# Side-chain swaps in a minibinder against a Leptospira YbjN domain protein

A methionine marked the binding site on the target, a YbjN domain-containing protein from Leptospira. It projected from a strand that paired with the second strand of a 72-residue minibinder, while the binder's first helix lay alongside. All structures and binding effects described here were computed, and experiments might show something different.

Target sequence: MFSNDTSMQIDSSFNSDKPNKINLANRWNQKMRYSRSYLDTDVRLIIESDFDYSGGVSEEAIREFLQKFQILNSQFTTSLILAE

Starting binder sequence: QQIINLQPLLAPGITQNMRIILHKHTKPWLENVYAFIEHVKEEVLKKFPGDIESEKEFERVLKEIKKLIKSV

Folding the sequences together gives this model.
Amino acid sequence: MFSNDTSMQIDSSFNSDKPNKINLANRWNQKMRYSRSYLDTDVRLIIESDFDYSGGVSEEAIREFLQKFQILNSQFTTSLILAE
Amino acid sequence: QQIINLQPLLAPGITQNMRIILHKHTKPWLENVYAFIEHVKEEVLKKFPGDIESEKEFERVLKEIKKLIKSV
Repeated sequence: MFSNDTSMQIDSSFNSDKPNKINLANRWNQKMRYSRSYLDTDVRLIIESDFDYSGGVSEEAIREFLQKFQILNSQFTTSLILAE
Repeated sequence: QQIINLQPLLAPGITQNMRIILHKHTKPWLENVYAFIEHVKEEVLKKFPGDIESEKEFERVLKEIKKLIKSV
């Protein structure tokens, strides 16, 4: 039996009137691993990660993925709050 | 497929919608998602201790995940 639905995705979308959101997303993609950032069609800023566990995964790997995303999300929100 | 949504408050003029998408889930996944959301709740409420709306939102989501854990 083969399953194509063995992944987890986590994303955050942000409503913000700050300028230069495309530049913020591009700089993020240039320097950060394990996530991606972009603007959606409503001009909302997005950060997202996914994790494929189709080959099986330990509970520790699940925890590490979630903890890593929390750190990335925190760093991203700090960059957004500080942006001009 | 199961979708979990959160809207933690970040700052004046900046709102966030956080979405967790589980295409196929097991009890360990849900338990780790529960712990993750508890930690996010703690961090948000430290920054905004009087934010009753966020606290209610986190509590609603955590109850939903507990219900899912029991159904698995």

Each round compared a variant of the binder with the reference, the best design up to that point.

## The paired strand and its flanking helix

Round 1 tested I14T/V33A, which was predicted to weaken binding. Binder I14, at the start of the second strand, had rested against target L80 and I81, and V33 in the helix had grazed target M8 and L66. Both swaps reduced nonpolar surface, a plausible cost, but the variant could not be placed reliably on the target.

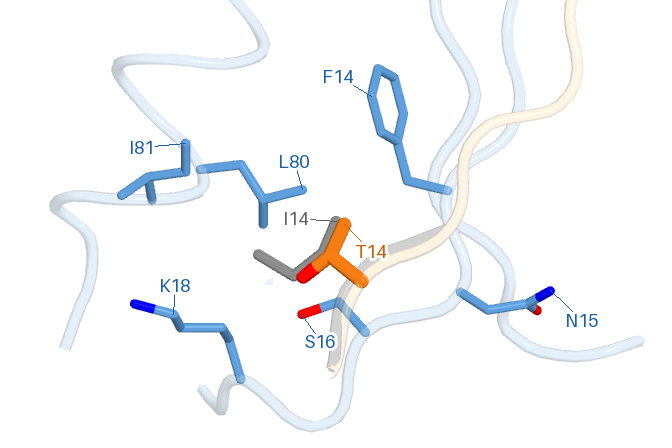
I14T near target F14, L80 and I81, with the old side chain in gray, the new one in orange and target residues in blue. The close-ups each come from a single predicted structure, whose polar contacts are dashed; the discussion ignores those that don't recur across predictions.

In round 2, N17Q/H23Q/W29I/H39F made binding less likely, by the model. On the binder's strand, N17 and H23 had paired with the backbone of target S13 and S7. On its helix, W29 had lain among target M8, F51, Y53, V57 and I62, and H39 had hydrogen-bonded to target Q70, which a phenylalanine side chain cannot do. No dependable binding arrangement emerged, and the loss could not be assigned to one swap.

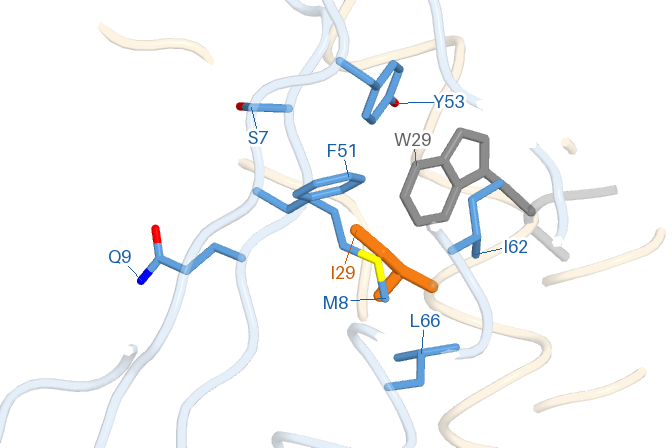
W29I laid onto the earlier design's pose, with target M8, F51, Y53 and I62.

P8Y, in round 3, was predicted to stabilize the complex and entered the reference. Neither residue at this position in the binder's first strand kept steady contact with the target. Elsewhere, binder K24 gained contact with target T6, while binder I14 loosened from target L80 and I81. Replacing proline, which lacks a backbone NH, may have favored the strand, but the contacts did not explain the gain.

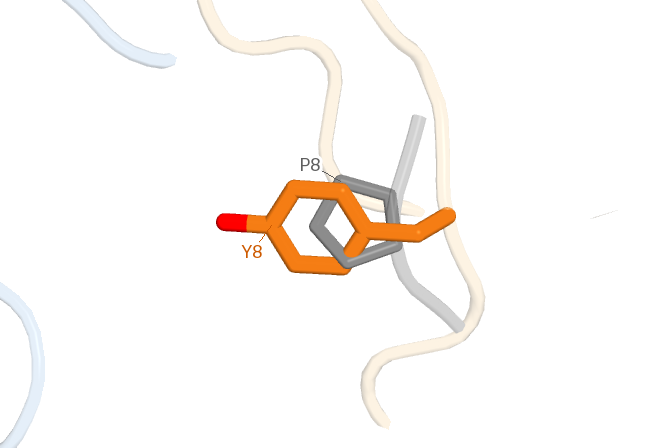
P8Y, with no target residue close enough to be drawn.

Round 4 introduced N17L, and computed binding stayed about level, so the reference kept N17. Both residues made the backbone hydrogen bond to target S13, suggesting that strand pairing here did not require asparagine.

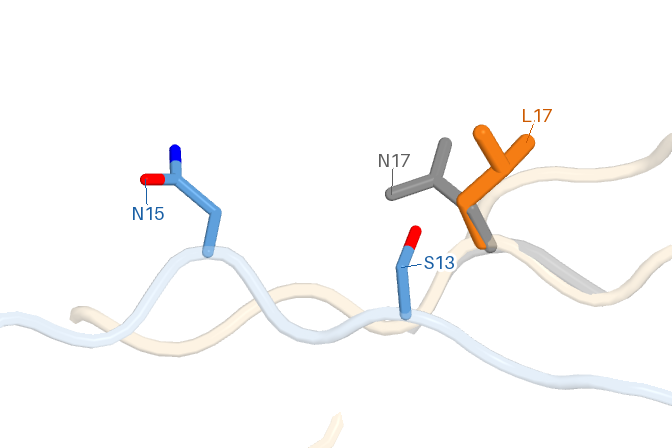
N17L beside target S13 and N15.

With Q16H/R19M in round 5, computed binding went down. On the binder's paired strand, H16 stayed against target S12 and F14 but lost the glutamine's hydrogen bonds to target S12 and N73. M19 kept the backbone bond to target D11 but, being uncharged, gave up the salt bridge. Binder N32 also lost its hydrogen bond to target E59. The missing polar contacts probably mattered, although the two swaps were not separated.

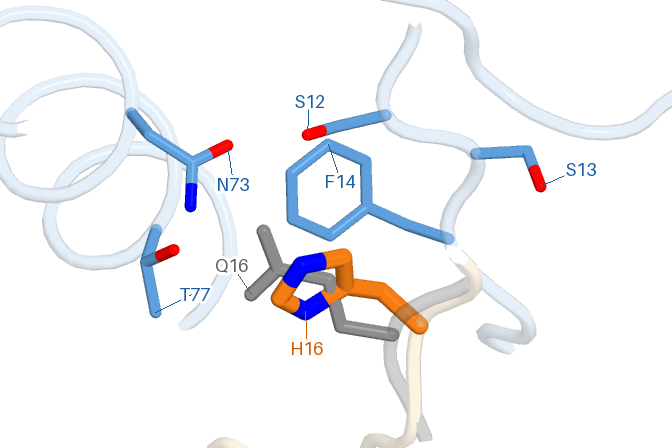
Q16H among target S12, F14 and N73.

The I20S/F36Y variant of round 6 was predicted to destabilize the complex. Binder I20 on the strand had covered target M8 and I10, and F36 on the helix had leaned on target L66 and Q70. The binder now sat differently, with S20 lacking a steady partner and Y36 meeting target S74 and Q75. Adding hydroxyl groups to a largely nonpolar seam may have disfavored the original fit.

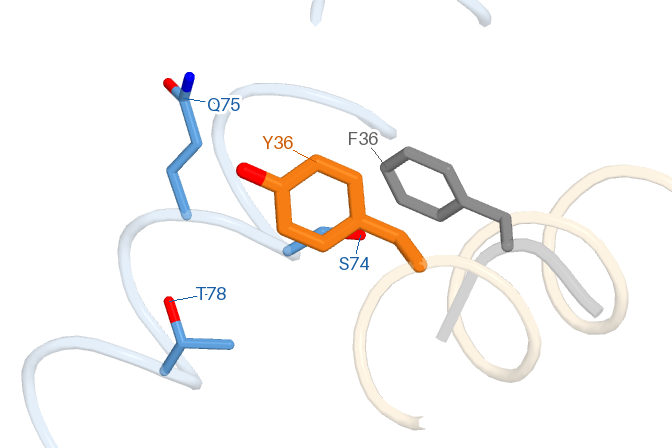
F36Y with the old binder laid onto the new pose, near target S74, Q75 and T78.

Round 7 tested L22F, which was predicted to strengthen binding and was carried forward. Near the end of the binder's paired strand, L22 had contacted target M8, whereas F22 only brushed target S7. Binder H23 lost its pairing with target S7, and binder K24 its contact with target T6. These changes offered no explanation for the improvement.

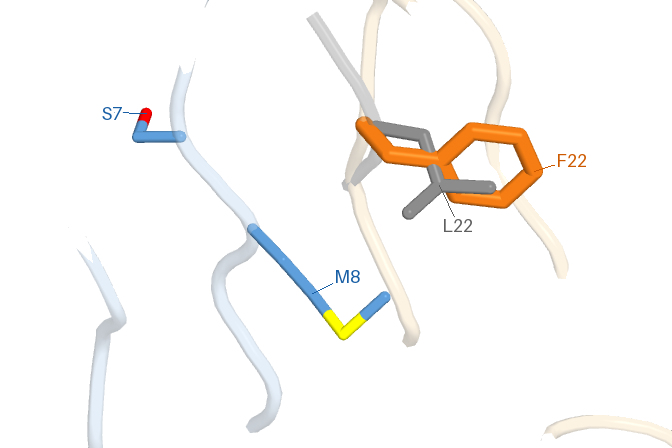
L22F next to target S7 and M8.

## The helix face and the middle of the strand

H39S, in round 8, left predicted stability essentially unchanged and was not kept. The histidine on the binder's helix had only skimmed target Q70 in this reference, while the smaller serine hydrogen-bonded to it. Binder W29 also regained contact with target V57, but neither change brought a clear benefit.

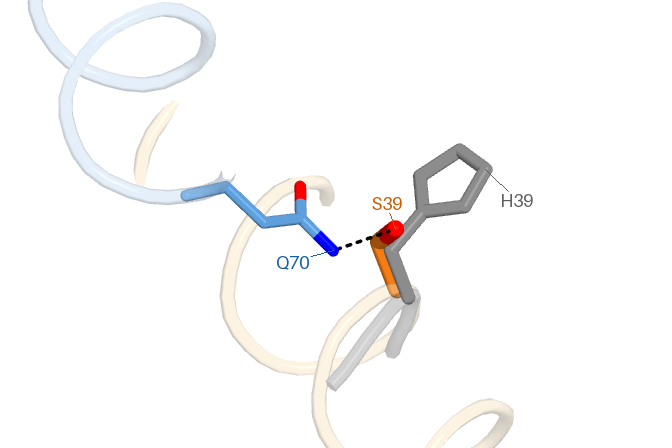
H39S beside target Q70.

Round 9 combined N17Q/W29I, and computed binding went down sharply. The binder adopted another position, in which Q17 no longer paired with target S13, and I29 met target L66 instead of the tryptophan's partners M8, Y53 and I62. Both swaps had also appeared in round 2. The smaller, branched isoleucine may have seated the helix poorly in these backgrounds, but N17Q was never tested alone and could have contributed.

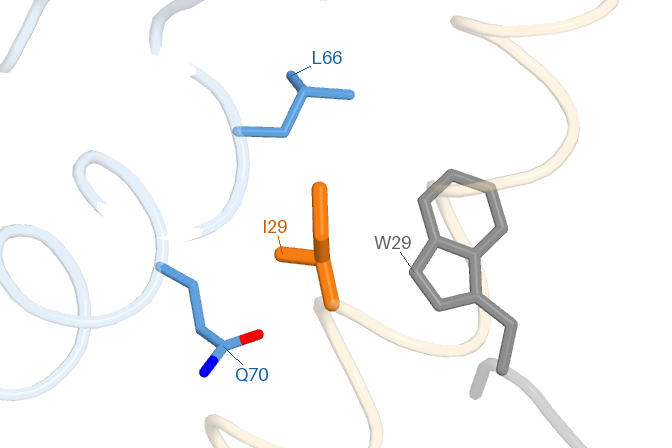
W29I with the old binder laid onto the new pose, near target L66 and Q70.

In round 10, R19S/F36V was predicted to weaken binding greatly. Binder S19 retained the strand's backbone bond to target D11 but lost the salt bridge and side-chain packing. On the helix, V36 reached only target L66, where phenylalanine had also spanned I10 and Q70. The bond from binder N32 to target E59 disappeared too. Together with rounds 5 and 6, this suggested a preference for positive charge at 19 and a large nonpolar ring at 36, though neither was isolated.

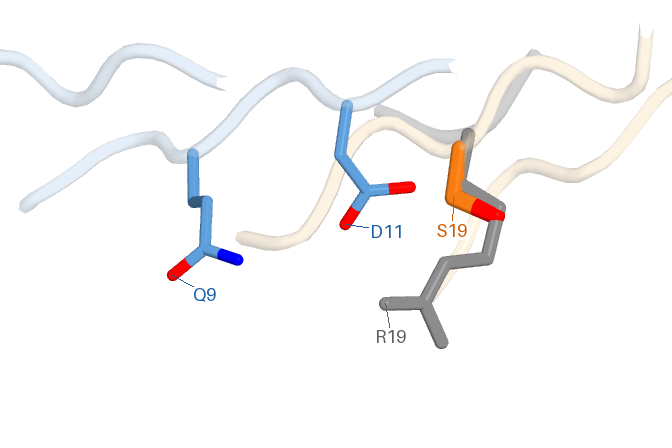
R19S opposite target Q9 and D11.

The I21L swap of round 11 was about as likely to bind as the reference, by the model, and was set aside. Leucine preserved the backbone bond to target Q9 while losing the side-chain contact, which therefore seemed to contribute little.

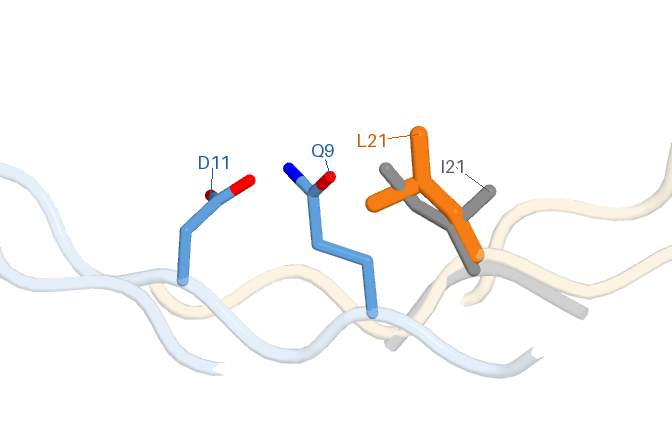
I21L near target Q9 and D11.

Round 12 tried P28H, with no appreciable change in computed binding, and P28 stayed. Both residues, early in the binder's helix, lay against target E59. The more polar histidine added no hydrogen bond to that acid.

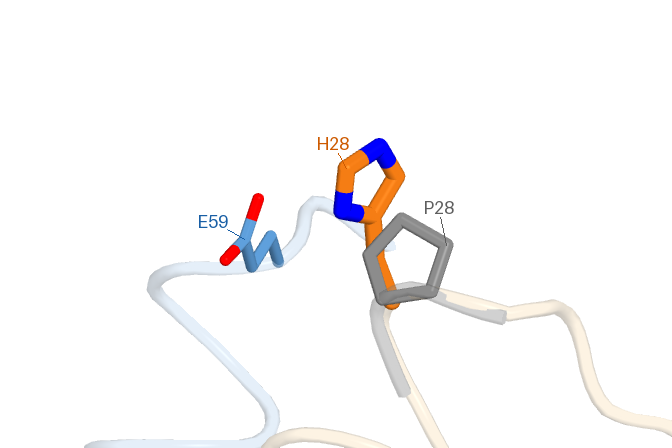
P28H beside target E59.

I14V/I21T, in round 13, was predicted to destabilize the complex. Binder I14 had made glancing contact with target N15, S16, K18 and L80, of which valine retained only N15. Further along the strand, T21 kept the backbone bond to target Q9 but lost the side-chain contact. Leucine had lost that contact without penalty, so the shorter residue at 14 or the polarity of threonine seemed a likelier cause.

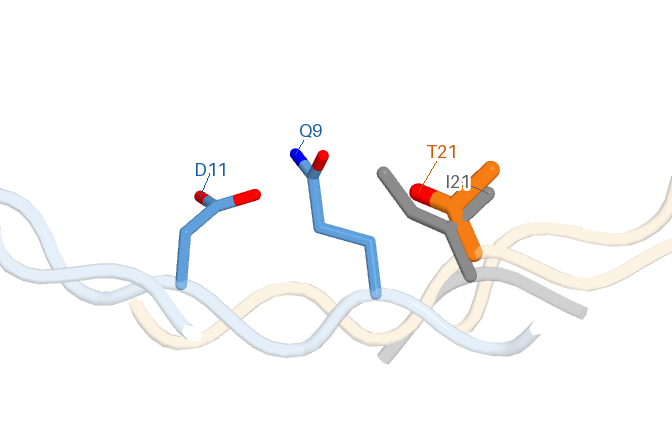
I21T near target Q9 and D11.

## Around target M8 and Y53

With H23N/W29M in round 14, computed binding went up, and the variant became the reference. At the end of the binder's strand, H23 had simply rested on target D5, whereas N23 hydrogen-bonded to the backbone of target D5 and S7 and touched T6. On the helix, flexible M29 kept the tryptophan's contacts with target M8, Y53 and I62. Binder F22 and K24 gained contacts with target M8 and T6, while binder T15 lost a hydrogen bond to target N15 and I21 its packing against target Q9. The asparagine's bonds may have helped, but the swaps were tested only together.

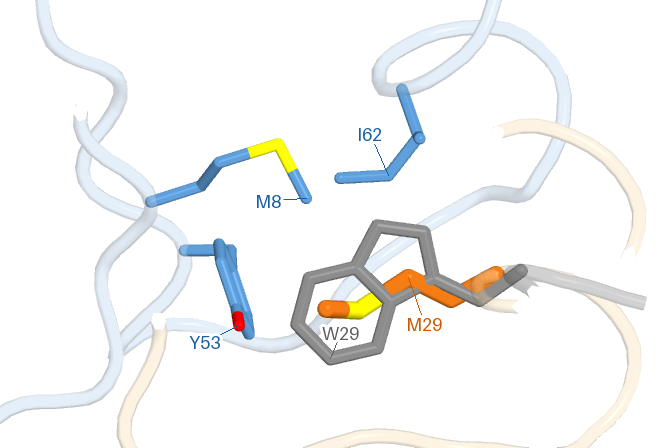
W29M among target M8, Y53 and I62.

Round 15 tested L10A/M29I/A35E/H39S, which was predicted to strengthen binding, and all four swaps were kept. In the binder's first strand, A10 still met target F14 but no longer reached T77 or I81. On the helix, I29 contacted target Y53 and V57, leaving M8 and I62. E35 came just within reach of target R63, a possible charge attraction where alanine had had no steady partner. S39 replaced a faint contact with backbone and side-chain hydrogen bonds to target Q70.

Elsewhere, binder I14 settled against target F14 and L80, and binder I21 against target Q9, while the bonds from binder N23 and N32 to target S7 and E59 were lost. No single swap could be credited, and H39S alone had been neutral earlier. Isoleucine at 29 was evidently tolerated in this background, which differed from rounds 2 and 9 in having N17 and N23, among other changes.

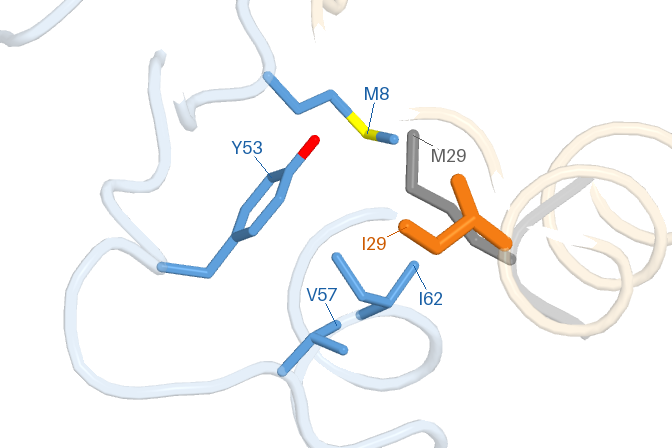
M29I with target M8, Y53, V57 and I62.

In round 16, F22L/H25P made the design more likely to bind, by the model, and both swaps were retained. The restored L22 contacted target M8, as phenylalanine had. In the binder's loop, P25 lightly touched target Y53, where histidine had made no lasting contact. Binder N23 gained a backbone hydrogen bond to target Y53, and I29 added target M8 and I62. Binder N32 lost contact with target R63, and binder E43 its bond to target S74. Proline may have stiffened the link between strand and helix, though its effect was not isolated. Since L22F had helped in round 7, neither residue at 22 could be called generally superior.

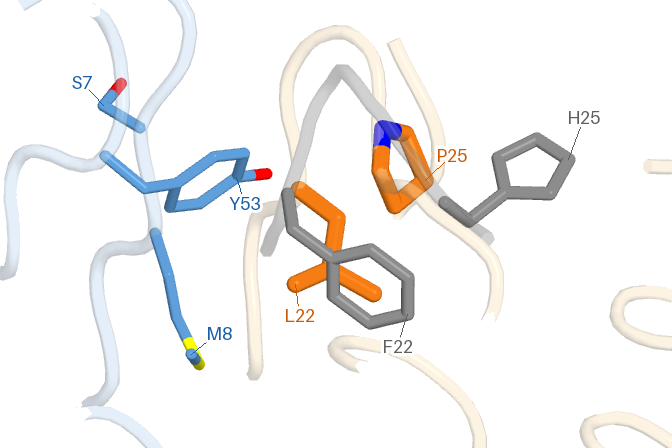
F22L/H25P near target S7, M8 and Y53.

## The interface as a whole

The round 16 design was the best overall and was predicted to bind far more strongly than the start, from which it differed by P8Y/L10A/H23N/H25P/W29I/A35E/H39S.

Final binder sequence: QQIINLQYLAAPGITQNMRIILNKPTKPILENVYEFIESVKEEVLKKFPGDIESEKEFERVLKEIKKLIKSV

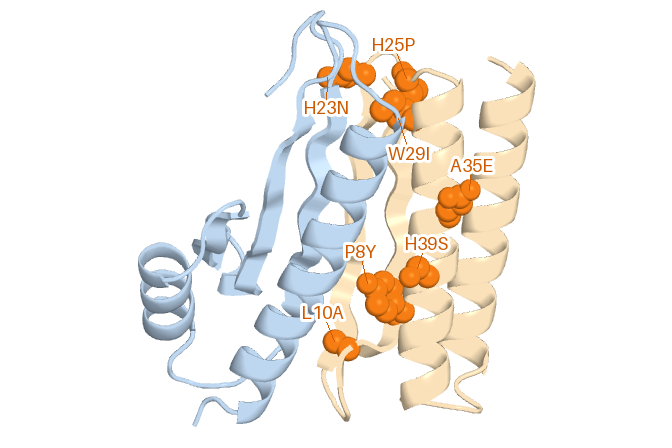
The whole final complex, with the target in pale blue, the binder in pale orange and side chains that differ from the start as orange spheres.

The predictions favored a binder strand paired with the backbone of target S7 through N15. Its preferred polar side chains were glutamine at 16 for target S12 and N73, arginine at 19 for target D11, and asparagine at 23 near target D5 and S7. Nonpolar residues at 18, 20 and 22 covered target M8 and I10, and isoleucine at 14 met target F14 and L80. On the helix, the favored designs had phenylalanine at 36 across target I10, L66 and Q70, a hydrogen-bonding residue at 39 for target Q70, and a hydrophobic residue at 29 facing target M8, Y53 and I62, whose suitable shape appeared to depend on context. Tyrosine was preferred to proline at binder position 8, while proline was accepted in the loop at 25.

The predictions disfavored combinations that shortened binder I14, removed the charge of R19, made I20 polar, shrank or hydroxylated F36, or joined N17Q with W29I. Each of these cautions rested on swaps made together, so it applied more firmly to the combination than to any one residue.